# Reading a nanobody interface, swap by swap

The starting design is a nanobody that rests all three of its binding loops (CDRs), along with part of its framework, against a DUF4258 domain-containing protein.

Target sequence: MDSPSNRSRTLSEVIPDFGFHKITIRRHAFEQMYIRRISEDDIEEIILTGKVIEQYPDDYPLPSYLICGFARARMLHVVAAFNCDAGDIIVITAYEPDDDHFVSGKTRREL

Starting nanobody: QVQLQESGGGLVQPGGSLRLSCAASGDVFSIKLMGWYRQSPGKQRELVATITTEGITQHVYSVKGRFTISRENAKNAWYLQMNSLKPEDTGVYYCHARLLSGDRSWGQGTQVTVSS

The two are predicted to dock like this:
């Protein structure tokens, strides 16, 4: 049975009146993507279709979100902030989650 | 394999309207996200709008309130209704699909020109 009140939602469901002009990837996130072989297309996939599994409303300078989804059969986490005034999504980091640390977003294997 | 074909582009006056259509064929059951991108000369391709299989839409800020993405699952088609067109909307519009496999499929593009 799905939990009704706080089930996983996409970023567009979490942010009222969601829309954006572009996805901006910070230098640290680019470096991690290179090391982990995560492409910009993978990032866009997670942003558009992934589920928000944590929210960090006190993050500075902008609230941020942990988004979990699949791109090319890999489970990925993307941490991103949303600047509602400018319509930018800012990617802070991206990685493949460790099975030891994320049981609620668990998948049995990489595809 | 999913193949996409756009139609509906053309030349229109500022303030006018166009409706773009995208027809999908092939392994259409593998589509998880449908959308539209556009590219103006000398610029990078940019997202315009997406729609999920559940019907959740999003539109970039520059088109919110003017463009509406919709879908017709029985025909494996989705549409972009473009109202109140501006010269800055000029560009090549591509329909786009993200597949369950993680692959992406693109149409060949349709030109939209909004003359000032």
């Amino acid at each position: 049975m799905d939990s009704p009140s706080n089930r996983s939602r996409t970023l567009s469901e979490v942010i009222p009146d969601f829309g954006f002009h572009k996805i901006t990837i910070r230098r640290h996130a680019f470096e991690q993507m290179y090391i982990r072989r995560i492409s910009e297309d993978d990032i866009e996939e997670i942003i558009l279709t992934g589920k928000v599994i944590e929210q960090y409303p006190d993050d500075y300078p902008l609230p941020s979100y942990l988004i979990c989804g699949f791109a090319r059969a890999r489970m990925l986490h993307v941490v991103a902030a949303f600047n509602c005034d400018a319509g930018d999504i800012i990617v802070i980091t991206a990685y493949e989650p460790d099975d030891d640390h994320f049981v609620s977003g668990k998948t049995r294997r990489e595809l | 394999q999913v193949q996409l074909q756009e139609s509906g582009g053309g030349l229109v006056q500022p303030g006018g309207s166009l409706r773009l259509s995208c027809a999908a064929s092939g392994d259409v059951f593998s589509i998880k996200l449908m959308g539209w991108y556009r590219q103006s000369p000398g610029k990078q391709r940019e997202l315009v709008a997406t729609i999920t299989t559940e019907g959740i839409t999003q539109h970039v800020y520059s088109v919110k309130g003017r463009f509406t993405i919709s879908r017709e699952n029985a025909k494996n088609a989705w549409y972009l209704q473009m109202n109140s067109l501006k010269p800055e909307d000029t560009g090549v519009y591509y329909c786009h699909a993200r597949l369950l496999s993680g692959d992406r499929s693109w149409g060949q593009g349709t030109q939209v020109t909004v003359s000032s």

Nanobody positions are numbered straight along the chain, without an antibody numbering scheme. All the structures and effects here are computed predictions, and none is measured.

One side of the interface centers on a target helix. The nanobody's R98 and R104, in CDR3, form salt bridges with its acidic D41, E44 and E45, and framework residue Y37 hydrogen-bonds to E44. In CDR1, K32 pairs with the target's E45, while L33 lies against its L48 and T49.

The other side meets target loops. The nanobody's Q58 touches F18, its L47 and V60 touch F20, its Y61 rests on G19, H21 and G87, and its K64 pairs with D17.

Each variant is built on, and compared with, the best design so far, called the baseline. Swaps always name nanobody residues.

## CDR3, CDR1 and the acidic helix

What does Q58G/R98D/R104V do? It replaces the glutamine on the target's F18 and both arginines facing the acidic helix. The combination is predicted to be harmful, and the start remains the baseline. No reliable binding pose emerges. Putting an aspartate near glutamates while removing salt bridges is a plausible cause, though the swaps cannot be judged separately.

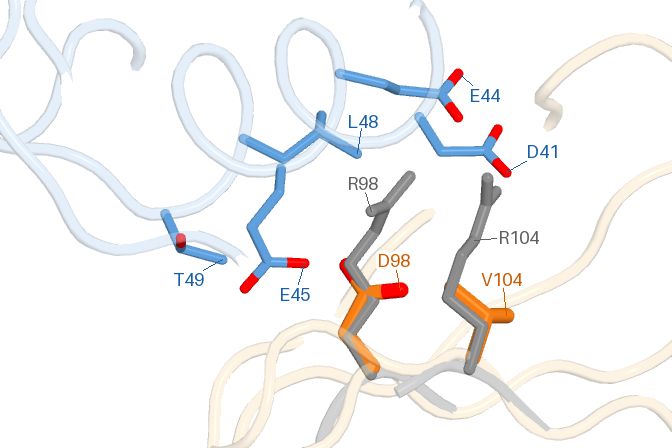
R98D and R104V laid onto the earlier pose, with old side chains in gray, new ones in orange, and target residues, including D41, E44 and E45, in blue. The close-ups each come from a single predicted structure, whose polar contacts are dashed; only those that persist from model to model count as bonds in the text.

How about R98S alone, replacing the arginine that bridges to the target's E44 and E45? This is predicted to stabilize the complex, and it becomes the baseline. The serine hydrogen-bonds to E45, and the nanobody's R104 picks up a salt bridge there too. Its S101 and G102 also gain backbone hydrogen bonds to the target's A73 and R72, respectively. A smaller side chain probably lets CDR3 settle closer.

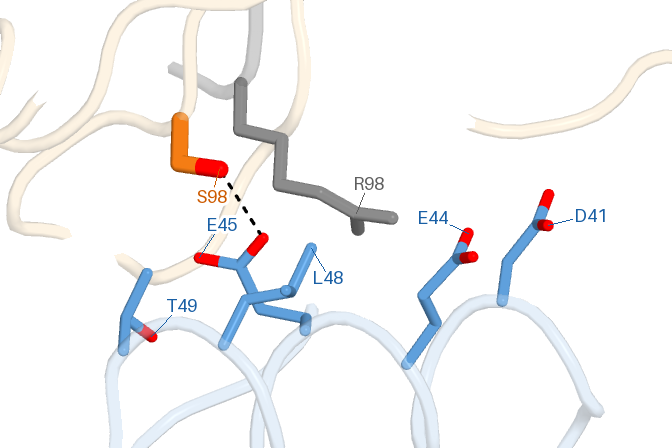
R98S beside the target's D41, E44 and E45.

Where does S101Y/D103W/R104I lead? S101 holds the backbone bond to the target's A73, D103 grazes R72 and A73, and R104 pairs with D41, E44 and E45. The variant is predicted to be very harmful and is dropped. It has no dependable pose, perhaps because isoleucine cannot replace the salt bridges, or because the aromatic rings crowd the loop.

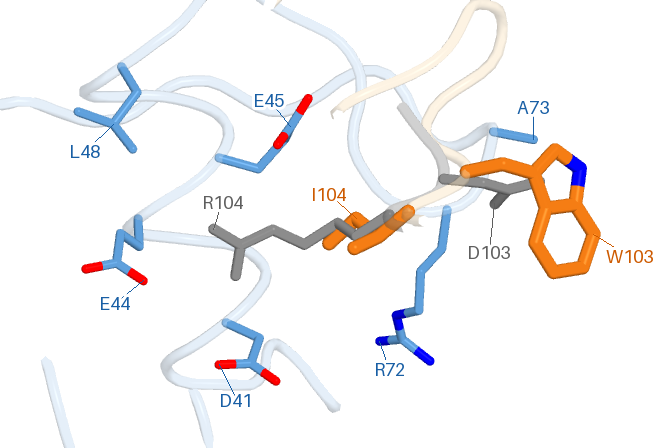
R104I and D103W laid onto the earlier pose, near the target's D41, E44, E45, R72 and A73.

What happens with L33V, at the leucine lying on the target's L48 and T49? The swap is predicted to destabilize the complex severely, so leucine stays. The prediction no longer places the nanobody with confidence. Valine is also hydrophobic, but it is shorter and branches next to the backbone, which suggests that this contact depends on shape and reach.

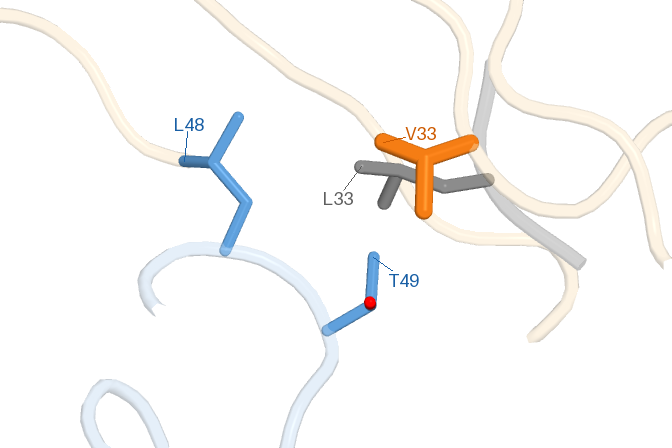
L33V opposite the target's L48 and T49.

## The aromatic patch and the flanking loops

What does Q58L change? In the current baseline, this CDR2 glutamine leans on the target's S12. The swap is predicted to be helpful and is carried forward. Leucine settles against the target's F18 and F20, whose rings likely suit a nonpolar partner better than an amide. The gain comes even though the nanobody's E54 now sits near a like charge, the target's E13.

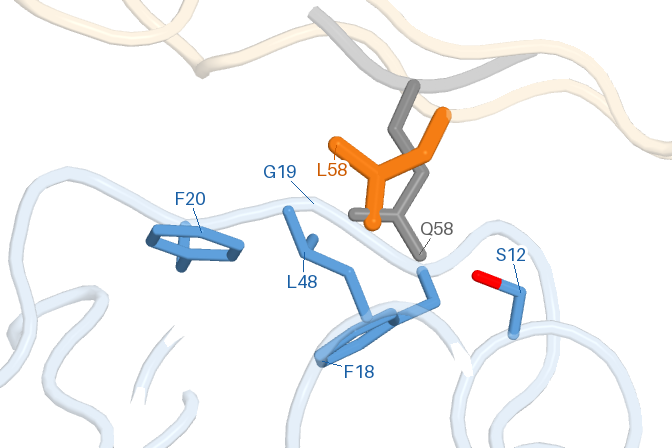
Q58L with the target's S12, F18 and F20.

How does K32Q/S101T fare? K32 touches and hydrogen-bonds to the target's T49, and S101 bonds to A73 through its backbone. Together the swaps are predicted to stabilize the complex, and both join the baseline. Q32 still touches T49, and T101 keeps the backbone bond. Elsewhere, the nanobody's I56 loses touch with the target's E13, and R104 loses its bridge to D41. These contacts do not explain the gain.

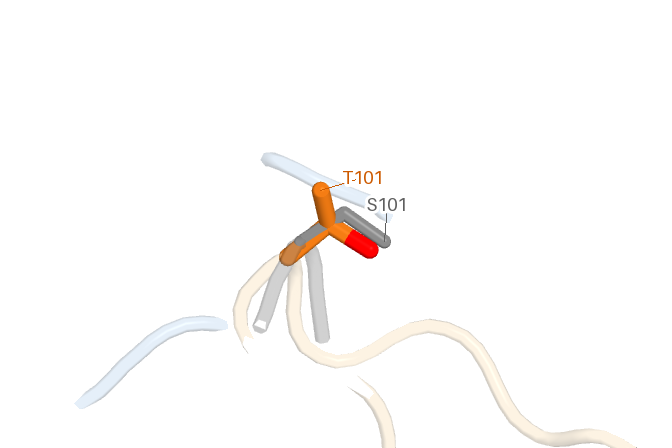
S101T, with no target residue close enough to draw.

And Q32R/L58T/D103N? Here Q32 rests on the target's T49, L58 covers F18 and F20, and D103 skims R72 and A73. Strong destabilization is predicted, and the baseline stands. R32 only brushes T49, T58 reaches F18 but not F20, and N103 remains marginal. The nanobody's I56 also shifts from the target's S12 to E13. Thinner packing at 32 and 58 may account for the loss.

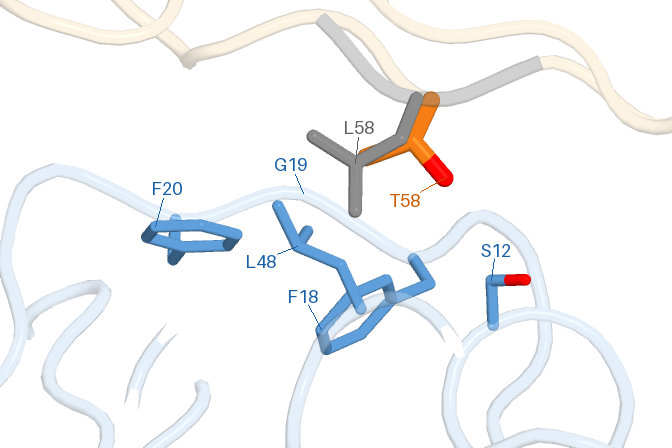
L58T near the target's F18 and F20.

What comes of L58F/S98I? It changes the leucine on the target's F18 and F20 and the serine bonded to E45. The pair is predicted to be highly harmful and is set aside, with no trustworthy pose. Isoleucine cannot make serine's side-chain hydrogen bond, and phenylalanine may be too bulky for its spot. Either could be responsible.

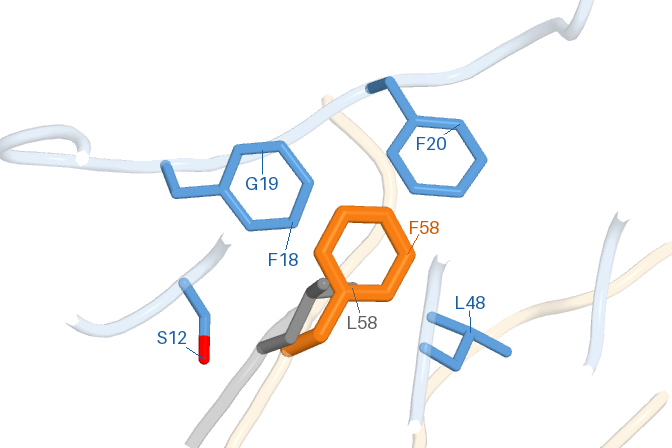
L58F facing the target's F18 and F20.

## CDR1 and the end of the helix

What about Q32N/L33I, where both original residues touch the target's T49 and L33 also meets L48? These chemically conservative swaps are predicted to destabilize the complex badly, and neither is kept. The pose becomes uncertain. Asparagine shortens the reach at 32, while isoleucine shares valine's early branch, so the result fits a shape requirement at 33 without proving one.

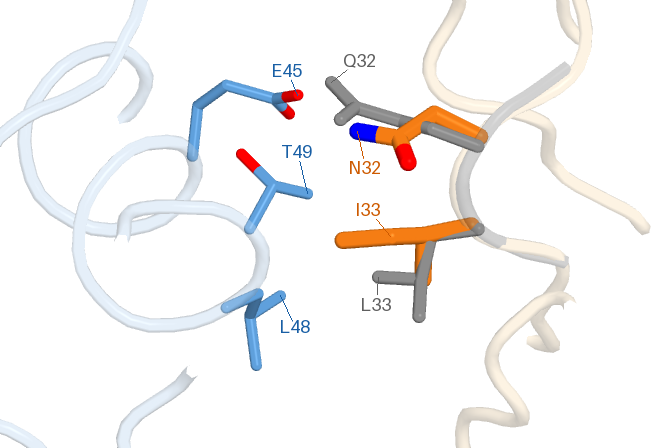
L33I and Q32N laid onto the earlier pose, beside the target's E45, L48 and T49.

Does F29S matter? This CDR1 phenylalanine has no lasting contact with the target. The swap is predicted to be harmless, scarcely changing anything, and the baseline keeps F29. Serine makes no lasting contact either, so the position seems to lie outside the interface.

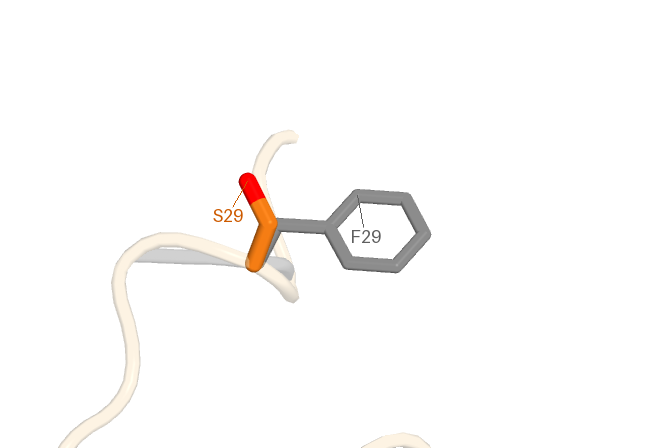
F29S, with no target residue within drawing range.

## The outer contacts of CDR2 and CDR3

What is the effect of T52N/E54K/D103L? T52 has no regular partner, E54 sits near the target's E13, and D103 just reaches R72 and A73. The set is predicted to be helpful and becomes the baseline. N52 hydrogen-bonds to E13, K54 lies against it and forms a salt bridge, and L103 rests on R72. Turning repulsion into attraction probably contributes, and leucine can pack along an arginine's hydrocarbon stem, but no swap can take the credit alone.

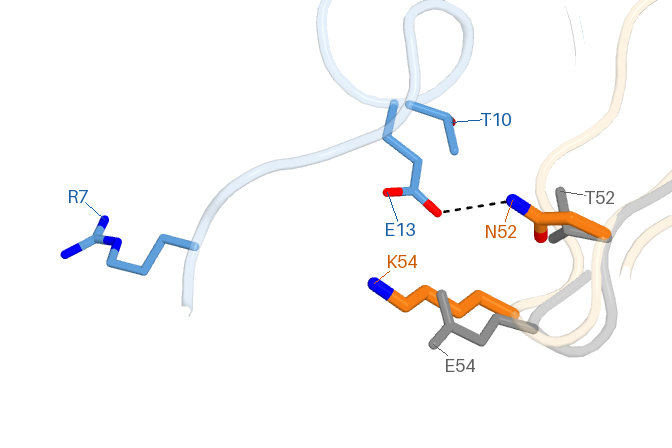
E54K and T52N near the target's R7, T10 and E13.

How does the loop respond to G102K, at the glycine whose backbone bonds to the target's R72? The change is predicted to be very harmful, so glycine stays. Lysine touches the target's F70, but the R72 backbone bond disappears. So do T101's bond to A73, L103's contact with R72 and I56's contact with S12. Adding a side chain seems to push the loop out of place.

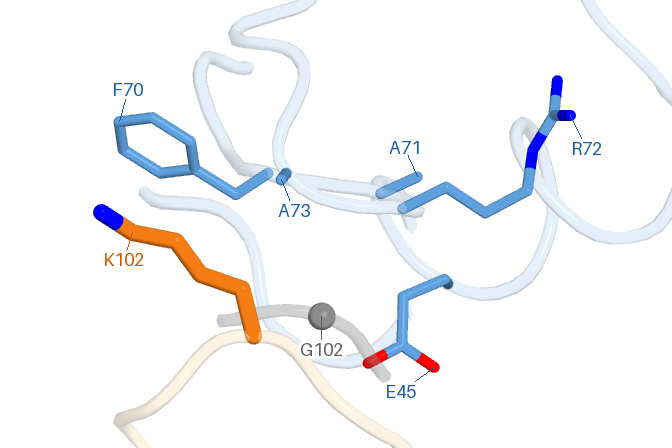
G102K with the target's F70, R72 and A73.

What follows from L33M/G102T, which alters both the leucine on the target's L48 and T49 and the glycine bonded to R72? The variant is predicted to destabilize the complex sharply and is discarded. No convincing pose is found. Each position has already proved sensitive in isolation, so either swap could be the cause.

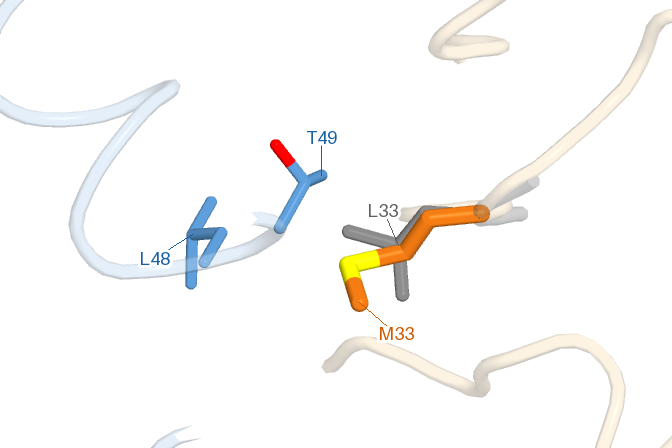
L33M laid onto the earlier pose, against the target's L48 and T49.

And L33N/R104L? L33 supplies nonpolar contact with the target's L48 and T49, while R104 bridges to E44 and E45. This is predicted to do great harm, and the baseline is unchanged. The nanobody lacks a well-defined placement. Both swaps look mismatched, with a polar amide facing a leucine and an uncharged hydrocarbon facing acids.

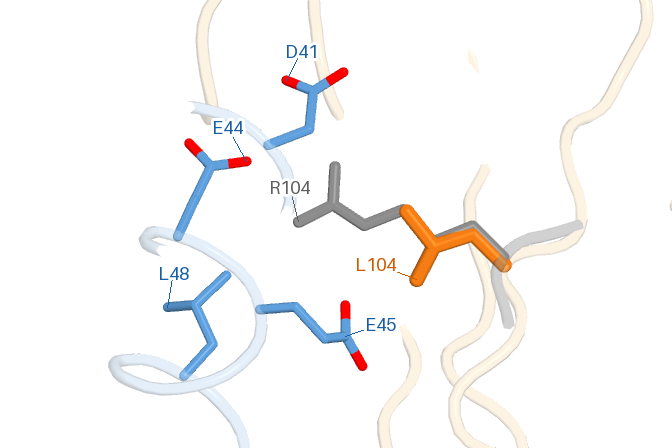
R104L laid onto the earlier pose, near the target's D41, E44 and E45.

What does G102F do at the backbone contact with the target's R72? It is predicted to destabilize the complex heavily and is not adopted. The prediction yields no credible pose. Since both lysine and phenylalanine fare badly on their own, the loop likely needs glycine's small size or its backbone flexibility.

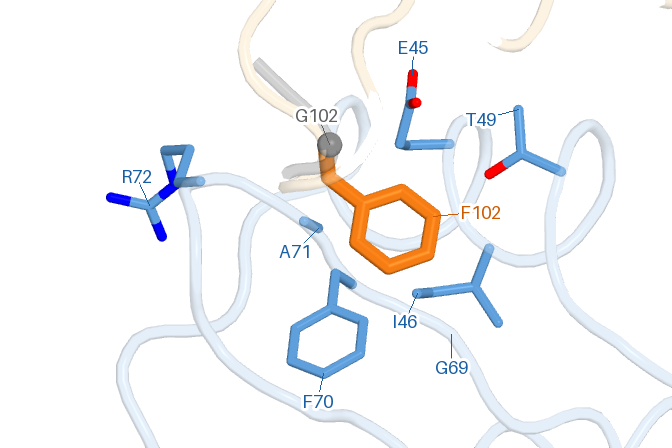
G102F laid onto the earlier pose, among target residues including T49, F70 and R72.

Where does K54R/L58G/T101D land? K54 pairs with the target's E13, L58 sits on F18 and F20, and T101 bonds to the A73 backbone. The trio is predicted to be very harmful and is left behind, again without a reliable pose. Arginine preserves the charge at 54, so stripping the side chain from 58 is a likelier culprit, though the new acid at 101 may also matter.

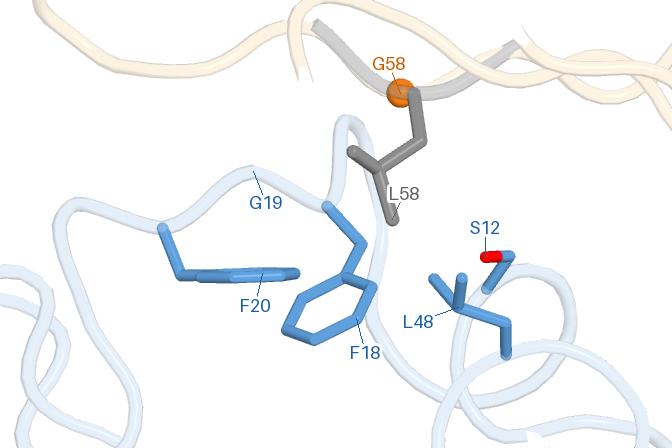
L58G laid onto the earlier pose, by the target's F18 and F20.

What if T101S restores the starting residue at the backbone bond to the target's A73? The reversal is predicted to be harmless, with no clear gain, so T101 remains. Serine makes the same bond. This hints that K32Q mattered more in the earlier K32Q/S101T pair, although the surrounding design has since changed.

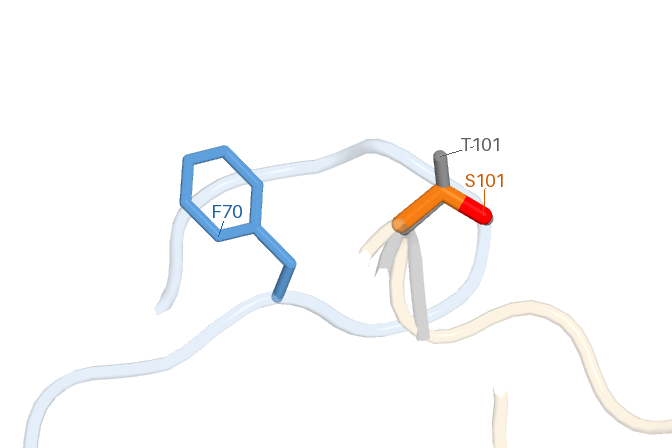
T101S near the target's F70.

How does I56Q/H59L play out? I56 lies on the target's S12 and E13, while H59 brushes F18, G19 and F20. The pair is predicted to destabilize the complex, and the baseline holds. Q56 keeps only the E13 contact, L59 merely skims G19 and F20, and the nanobody's N52 loses its hydrogen bond to E13. Isoleucine may help seat CDR2, but its role is not isolated.

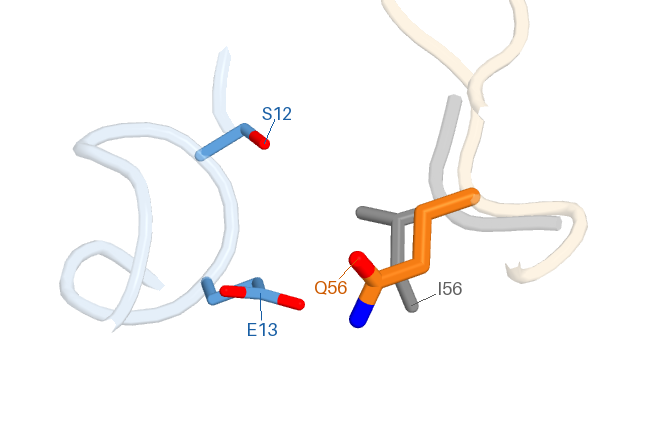
I56Q beside the target's S12 and E13.

## The whole interface

The best design carries K32Q/T52N/E54K/Q58L/R98S/S101T/D103L. It is predicted to form a far more stable complex than the start, with a confidently modelled interface.

Final nanobody: QVQLQESGGGLVQPGGSLRLSCAASGDVFSIQLMGWYRQSPGKQRELVATINTKGITLHVYSVKGRFTISRENAKNAWYLQMNSLKPEDTGVYYCHASLLTGLRSWGQGTQVTVSS

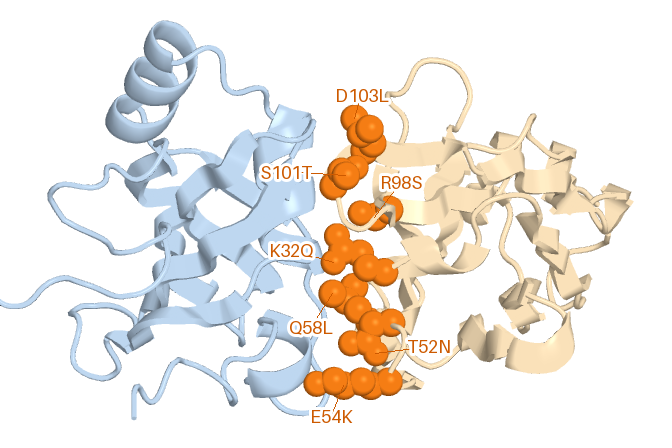
The final complex, with the target in pale blue, the nanobody in pale orange, and side chains that differ from the start as orange spheres.

Along the target's acidic helix, the predictions favor a small polar serine at nanobody position 98 and an arginine at 104 that reaches E44 and E45. R104 is only ever replaced alongside other swaps, so its importance is inferred. The target's L48 and T49 are best served by leucine at 33, with glutamine beside it at 32.

In CDR2, the predictions favor leucine at 58 against the target's F18 and F20. Around the target's E13, they favor a hydrogen-bonding N52 and a positive K54, with I56 packed alongside. The framework's Y37, L47, Y61 and K64 hold contacts in both the starting and final designs, but are never varied.

At the target's R72 and A73, the preferred CDR3 bonds through its backbone, with serine or threonine at 101, glycine at 102 and leucine packing from 103. The predictions argue most clearly against adding a side chain at 102 or reshaping L33. More tentatively, they discourage shrinking or enlarging L58, removing the charge at 104, and placing acids opposite the target's glutamates.